Researcher: The target is a PTS EIIB type-2 domain-containing protein from Clostridia, and the binder is a nanobody.

Target sequence: MKRIMAVCGSGLGSSFMVEMNITEVLRELGVEDQYEASHTSLADVTASDADIFVTGLDLADSASHLPELIVLDSLLDRDELKRKISEKLGL

Starting nanobody: QLQLVESGGGLVQAGGSLRLSCTASGSYTVAGWFRQGPGKEREFVAYIIVSDGSTYYADSVKGRFTISRDNAKNTLYLQMNSLKSEDTAVYYCAAIQRRGHYYRLVWGKGTRVTVSS

Modelled complex:
Amino acid sequence: MKRIMAVCGSGLGSSFMVEMNITEVLRELGVEDQYEASHTSLADVTASDADIFVTGLDLADSASHLPELIVLDSLLDRDELKRKISEKLGL
Amino acid sequence: QLQLVESGGGLVQAGGSLRLSCTASGSYTVAGWFRQGPGKEREFVAYIIVSDGSTYYADSVKGRFTISRDNAKNTLYLQMNSLKSEDTAVYYCAAIQRRGHYYRLVWGKGTRVTVSS
């Protein structure tokens, strides 16, 4: 089981929605058996925490050290999230 | 391991009311309700933030549903009023659990709500 992790600032409610959106996108792409969703803060994250990282544009420079980084204009944009995860996974 | 157990689902007539409960075996920082209707994707219903009690609702349920929490019982509630046939779904409790330096979403097994006309 591989991990896809959202790197968020603050706002516990938005983190809930971001992780739900990742979970639903993985289901829509048919890979929910291969990937599990998670999230953490930029202050807590390390490169070994996940196989793929997702963050918003406002944190992208600060998260540039993370491997396999997907940058979104908005973490709450489900259509953008689906497109970019699909591209990362070669689907 | 955090476990979430929903209860209170059932058959109810349109215009009726139902209260769902979700008892947690441990602590969490945010919890809420999601639902999945027949042939539909799972959708957000409501959440509550434990630290300050802030709530948020999907537009489709505002004014009809109320999320609340009893801290002493570690139980989350969803009061559903003025139920409509489109509210028919399996309702899932979900919560954010801290796992060391990261967080993950934990799901209950769901409770079925059927709204008959």
């Amino acid at each position: 089981m591989k991990r896809i992790m959202a790197v968020c600032g603050s706002g516990l409610g938005s983190s809930f929605m971001v992780e739900m959106n990742i979970t639903e996108v993985l289901r829509e792409l048919g890979v929910e058996d291969q990937y599990e969703a998670s999230h953490t803060s930029l202050a807590d994250v390390t490169a070994s925490d996940a196989d793929i990282f997702v963050t918003g544009l406002d944190l992208a420079d600060s998260a540039s050290h993370l491997p396999e980084l997907i940058v979104l204009d908005s973490l709450l944009d489900r259509d953008e999230l689906k497109r970019k995860i699909s591209e990362k996974l070669g689907l | 391991q955090l476990q979430l157990v929903e209860s209170g689902g059932g058959l109810v007539q349109a215009g009726g009311s139902l209260r769902l409960s979700c008892t947690a075996s441990g602590s969490y920082t945010v919890a809420g309700w999601f639902r999945q209707g027949p042939g539909k994707e799972r959708e957000f219903v409501a959440y509550i933030i434990v630290s300050d009690g802030s709530t948020y609702y999907a537009d489709s349920v505002k004014g009809r549903f109320t999320i609340s929490r009893d801290n002493a019982k570690n139980t989350l509630y969803l009061q559903m009023n003025s139920l409509k046939s489109e509210d028919t779904a399996v309702y899932y409790c979900a919560a954010i659990q801290r796992r060391g330096h990261y967080y993950r979403l934990v799901w209950g097994k769901g409770t079925r709500v059927t709204v008959s006309s």

What does the site look like?

Modeller: The target's F16, E19 and M20 line a helical face, beside a strand carrying H39. The nanobody meets them with its framework and its binding loops, the CDRs. Numbering is sequential along each chain, with no antibody scheme. Every structure and outcome here is computed by a prediction model, with nothing measured in a lab.

Researcher: Each step is compared with the incumbent, the best design so far. How does L105Y, in CDR3, fare?

Modeller: It is predicted to be damaging. Leucine rests against the target's F16, E19 and M20, and its backbone hydrogen-bonds to E19. The variant has no reliable pose, but tyrosine may be too bulky here.

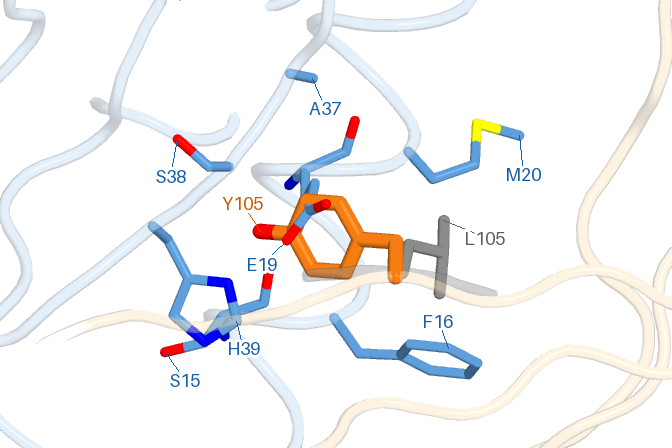
L105Y laid onto the earlier pose, with the old side chain gray, the new one orange and target residues, including F16, E19 and M20, blue. Here and below, any dashes link polar atoms that lie close in one sampled model; the description keeps to bonds found in a majority of the models.

Researcher: What about Y103N, in the same loop?

Modeller: The prediction is that it is tolerated, with no gain, so the incumbent stays. Tyrosine lies against the target's H39, and their backbones share a hydrogen bond. Asparagine could keep that bond, though its placement is uncertain.

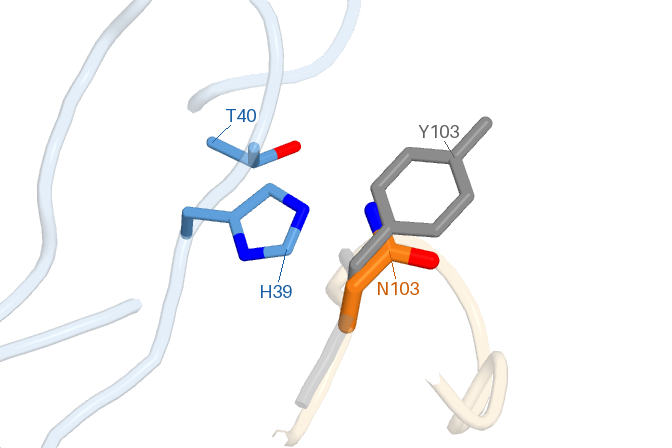
Y103N beside the target's H39 and T40.

Researcher: And Y103V?

Modeller: That is predicted to be damaging. No dependable structure shows why, but valine branches close to the backbone and might fit poorly where tyrosine meets the target's H39.

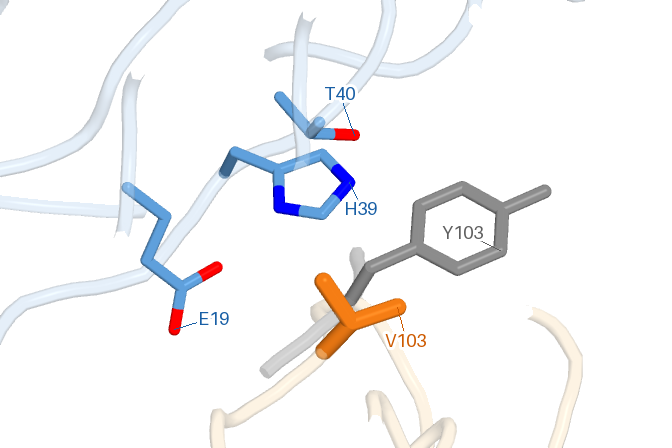
Y103V with target residues E19, H39 and T40.

Researcher: What does I49V do in CDR2?

Modeller: It comes out as tolerated, level with the incumbent. Isoleucine only grazes the target's G13, so losing a methyl group probably costs little, although valine's position is unresolved.

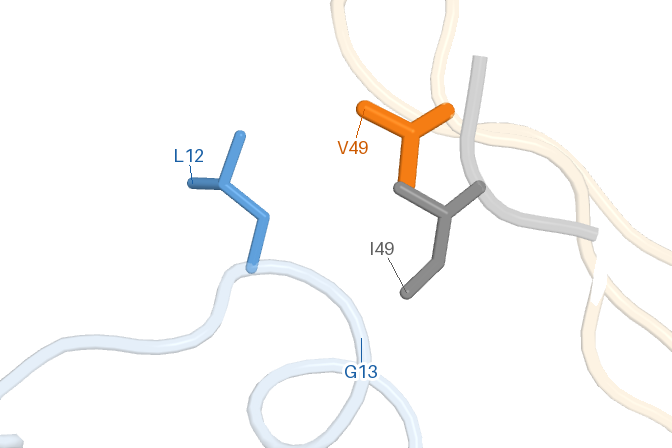
I49V near the target's L12 and G13.

Researcher: How does Y103H compare?

Modeller: Histidine is predicted to be tolerated, making no real difference. It keeps both the backbone bond and the packing with the target's H39, suggesting that one flat ring can stand in for another.

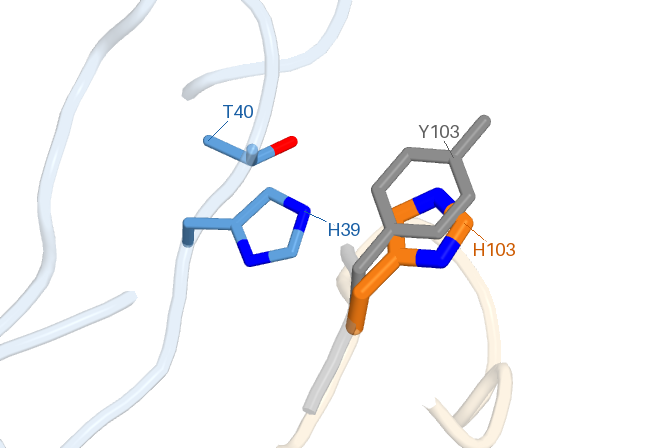
Y103H alongside target residues H39 and T40.

Researcher: And V30A, in CDR1?

Modeller: The model rates it as tolerated, without benefit. Valine touches the target's L12 and F16, while alanine reaches only F16. The binder's I49 picks up L12, which may compensate.

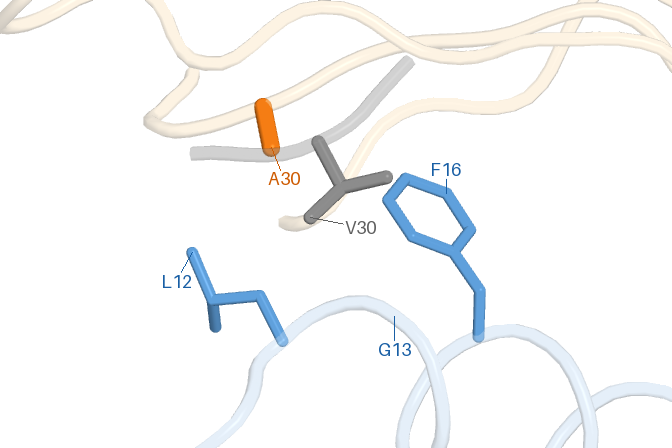
V30A with the target's L12, G13 and F16.

Researcher: What happens with H101D, in CDR3?

Modeller: It is predicted to be damaging. Histidine sits against the target's D44 and D49, hydrogen-bonding to D49 and, through its backbone, to T40. The variant cannot be placed confidently, but those acidic neighbours would plausibly repel an aspartate.

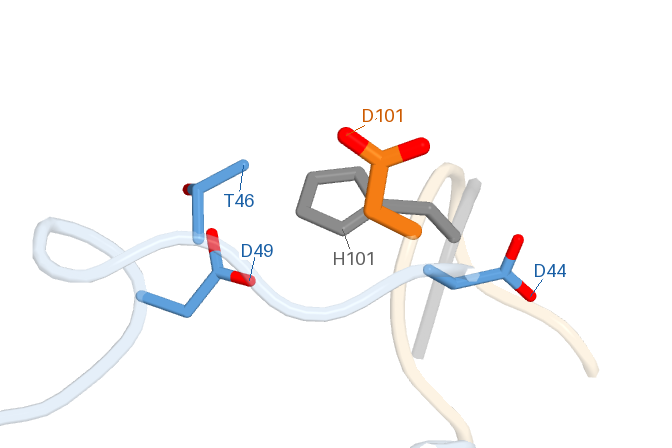
H101D near target residues D44, T46 and D49.

Researcher: And R104K, further along that loop?

Modeller: Tolerated, with essentially no predicted change. Arginine only brushes the target's E19 and E36. Lysine forms a salt bridge with E19, touches E36 and A37, and hydrogen-bonds to the A37 backbone, while the binder's H101 loses the target's D44. The added contacts bring no net advantage, so arginine stays.

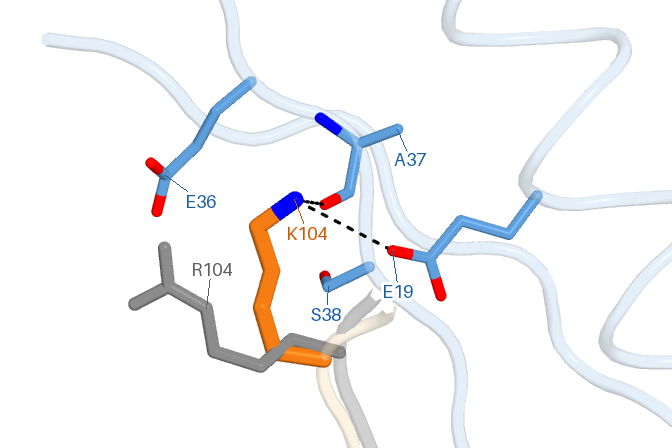
R104K with the target's E19, E36, A37 and S38.

Researcher: What comes of Y103R?

Modeller: A damaging effect is predicted. A long, charged side chain may be a poor replacement for the ring against the target's H39, but there is no trustworthy pose to check.

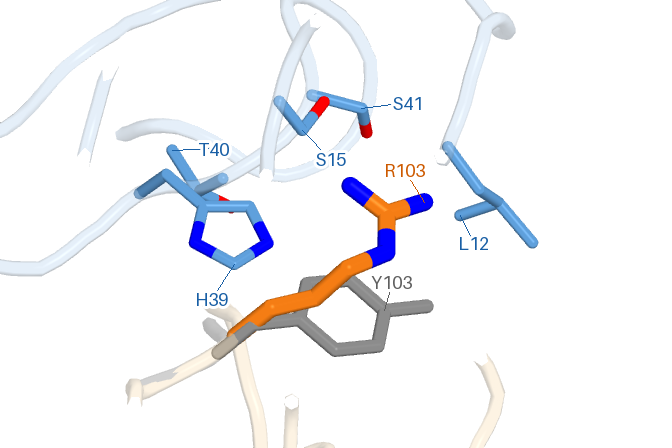
Y103R among target residues including L12, H39 and T40.

Researcher: How about I96W, near the start of CDR3?

Modeller: That substitution is predicted to be damaging. Isoleucine nestles against the target's F16 and H39. Tryptophan may overfill the space, though its arrangement is uncertain.

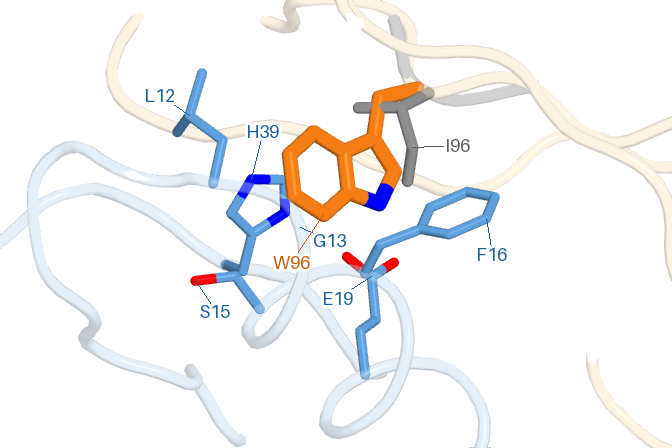
I96W with target residues including F16, E19 and H39.

Researcher: And L105T?

Modeller: It is predicted to be tolerated, leaving the incumbent in place. Threonine keeps the target's F16 and the backbone bond to E19, and trades packing on E19 and M20 for a further hydrogen bond to E19. The exchange appears roughly even.

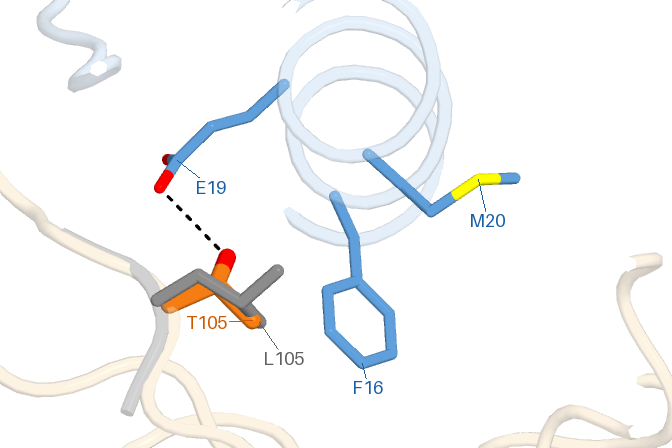
L105T beside the target's F16, E19 and M20.

Researcher: What about Y47T, at the edge of CDR2?

Modeller: The prediction is damaging. Tyrosine covers the target's G13 and F16. Glycine leaves room for a broad ring to lie against the helix, and threonine is probably too short to do so, though no firm pose emerges.

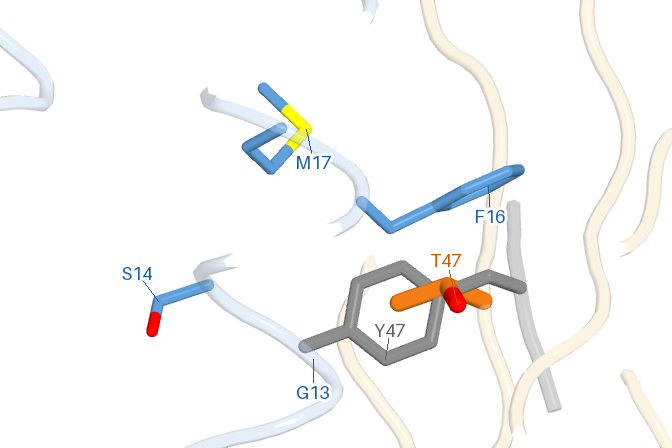
Y47T with target residues G13, S14, F16 and M17.

Researcher: How does L105A fare?

Modeller: It is predicted to be advantageous, and becomes the incumbent. Alanine keeps the backbone bond to the target's E19 and the contact with M20, giving up leucine's packing on F16 and E19. Elsewhere, the binder's R42, Y47 and I49 gain contacts with the target's R78, M17 and L12 respectively, while A94 loses F16. A smaller side chain may let the surrounding surface settle better.

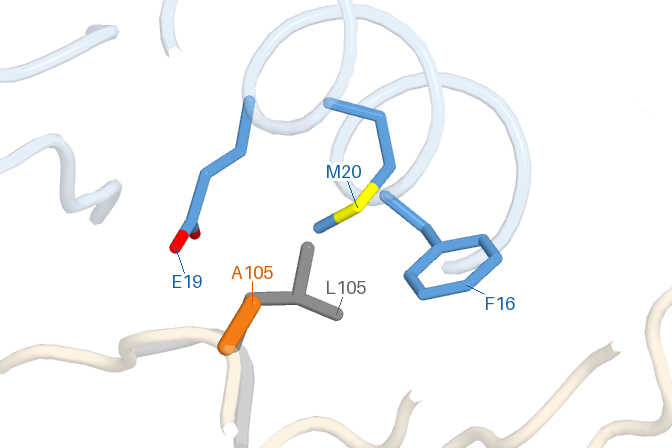
L105A near the target's F16, E19 and M20.

Researcher: On that background, what does I96F do?

Modeller: It is predicted to be damaging. Phenylalanine retains the target's F16 and H39 and adds S15, but the binder's R42 loses its backbone bond to the target's R78. As with tryptophan, bulk may disturb the wider fit.

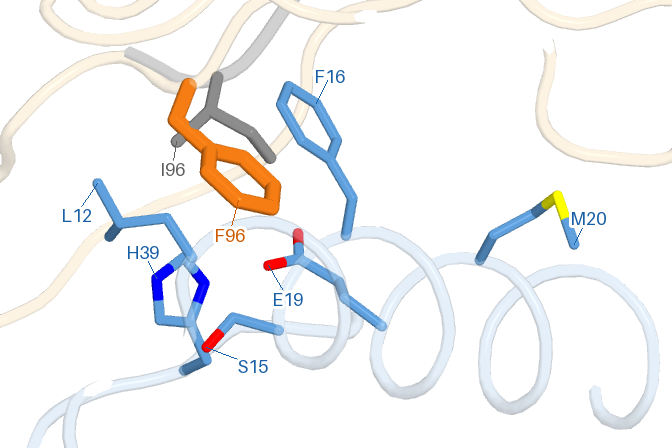
I96F among target residues including S15, F16 and H39.

Researcher: And I96S?

Modeller: Strongly advantageous in the prediction, so it joins L105A in the incumbent. Serine still touches the target's F16 and replaces packing on H39 with a hydrogen bond. The binder's V30 and I49 now reach the target's G13, and I49 exchanges L12 for G11. Both the smaller size and the hydroxyl could contribute, and this step does not separate them.

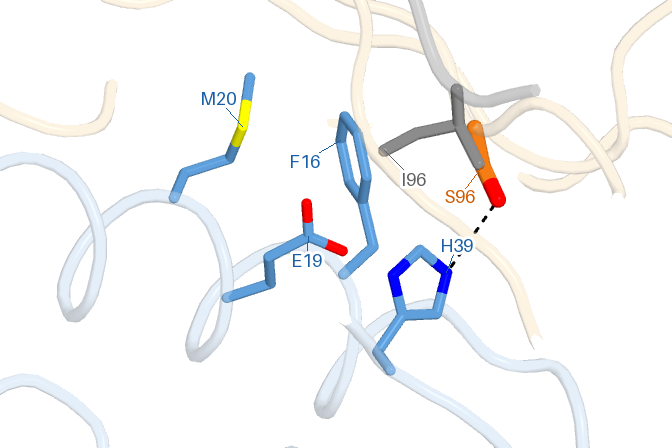
I96S with the target's F16, E19, M20 and H39.

Researcher: What is the effect of A105R?

Modeller: It is predicted to be severely damaging. Arginine lies across the target's F16, E19 and M20, with a salt bridge to E19 and a hydrogen bond to the F16 backbone. However, alanine's backbone bond to E19 disappears, and the binder's V30 and I49 lose the target's G13. The long side chain seems to make its own contacts at the expense of the overall fit.

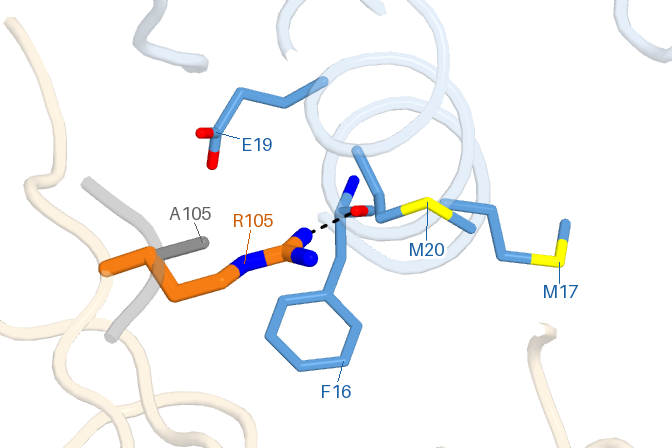
A105R beside target residues F16, M17, E19 and M20.

Researcher: And A94G, at the base of CDR3?

Modeller: This is predicted to be advantageous and is carried forward. In the incumbent, alanine rests on the target's F16, whereas glycine scarcely reaches F16 or M20. The binder's F44 and S96 gain packing on the target's L76 and H39 respectively, while its V30 and Y47 shed some. Removing the methyl may ease the fit around F16, but the contacts do not clearly explain the gain.

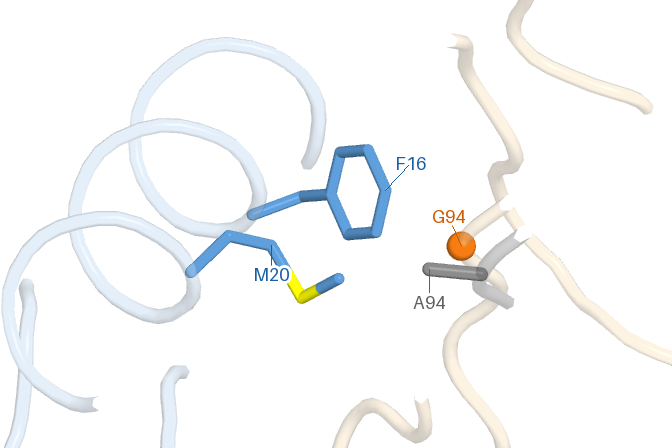
A94G near the target's F16 and M20.

Researcher: What about Y103Q?

Modeller: It comes out as damaging, so tyrosine stays. Like tyrosine in this incumbent, glutamine touches the target's L12 and H39 and pairs with the H39 backbone. The contacts leave the loss unexplained.

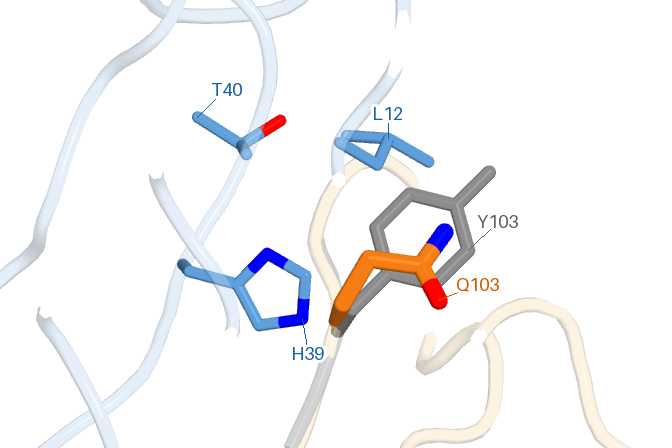
Y103Q with target residues L12, H39 and T40.

Researcher: Which design ranks highest overall?

Modeller: A94G/I96S/L105A, which is predicted to be far better than the start and has a confidently modelled interface.

Its sequence: QLQLVESGGGLVQAGGSLRLSCTASGSYTVAGWFRQGPGKEREFVAYIIVSDGSTYYADSVKGRFTISRDNAKNTLYLQMNSLKSEDTAVYYCGASQRRGHYYRAVWGKGTRVTVSS

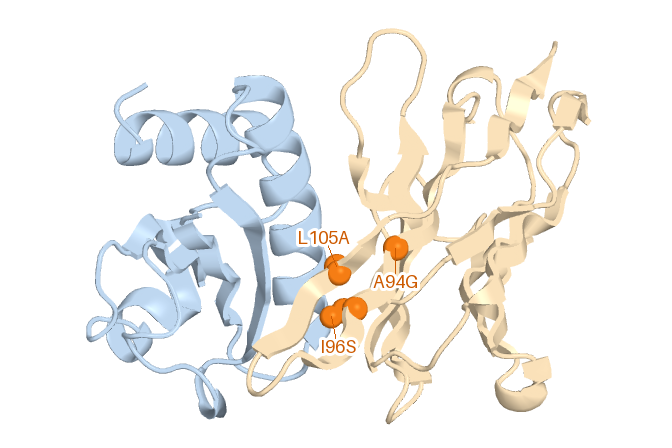
The whole final complex, with the target pale blue, the binder pale orange and A94G/I96S/L105A marked by orange spheres.

Researcher: So what does this target want from a binder?

Modeller: The predictions favor aromatic cover for the target's helical face around F16, M17 and M20, supplied by the binder's F34, F44, Y47 and W107, though only Y47 is varied here. Alongside that cover they favor small side chains: glycine at 94, serine at 96 to hydrogen-bond with the target's H39, and alanine at 105 with its backbone bonded to the target's E19.

They also favor keeping histidine at binder position 101, beside the target's D49, and tyrosine at 103, paired with the target's strand. Histidine and asparagine are tolerated at 103 in the starting design, as are conservative substitutions at 30, 49 and 104. The predictions argue against large aromatics at 96, tyrosine or arginine at 105, aspartate at 101, threonine at 47, and valine, arginine or glutamine at 103.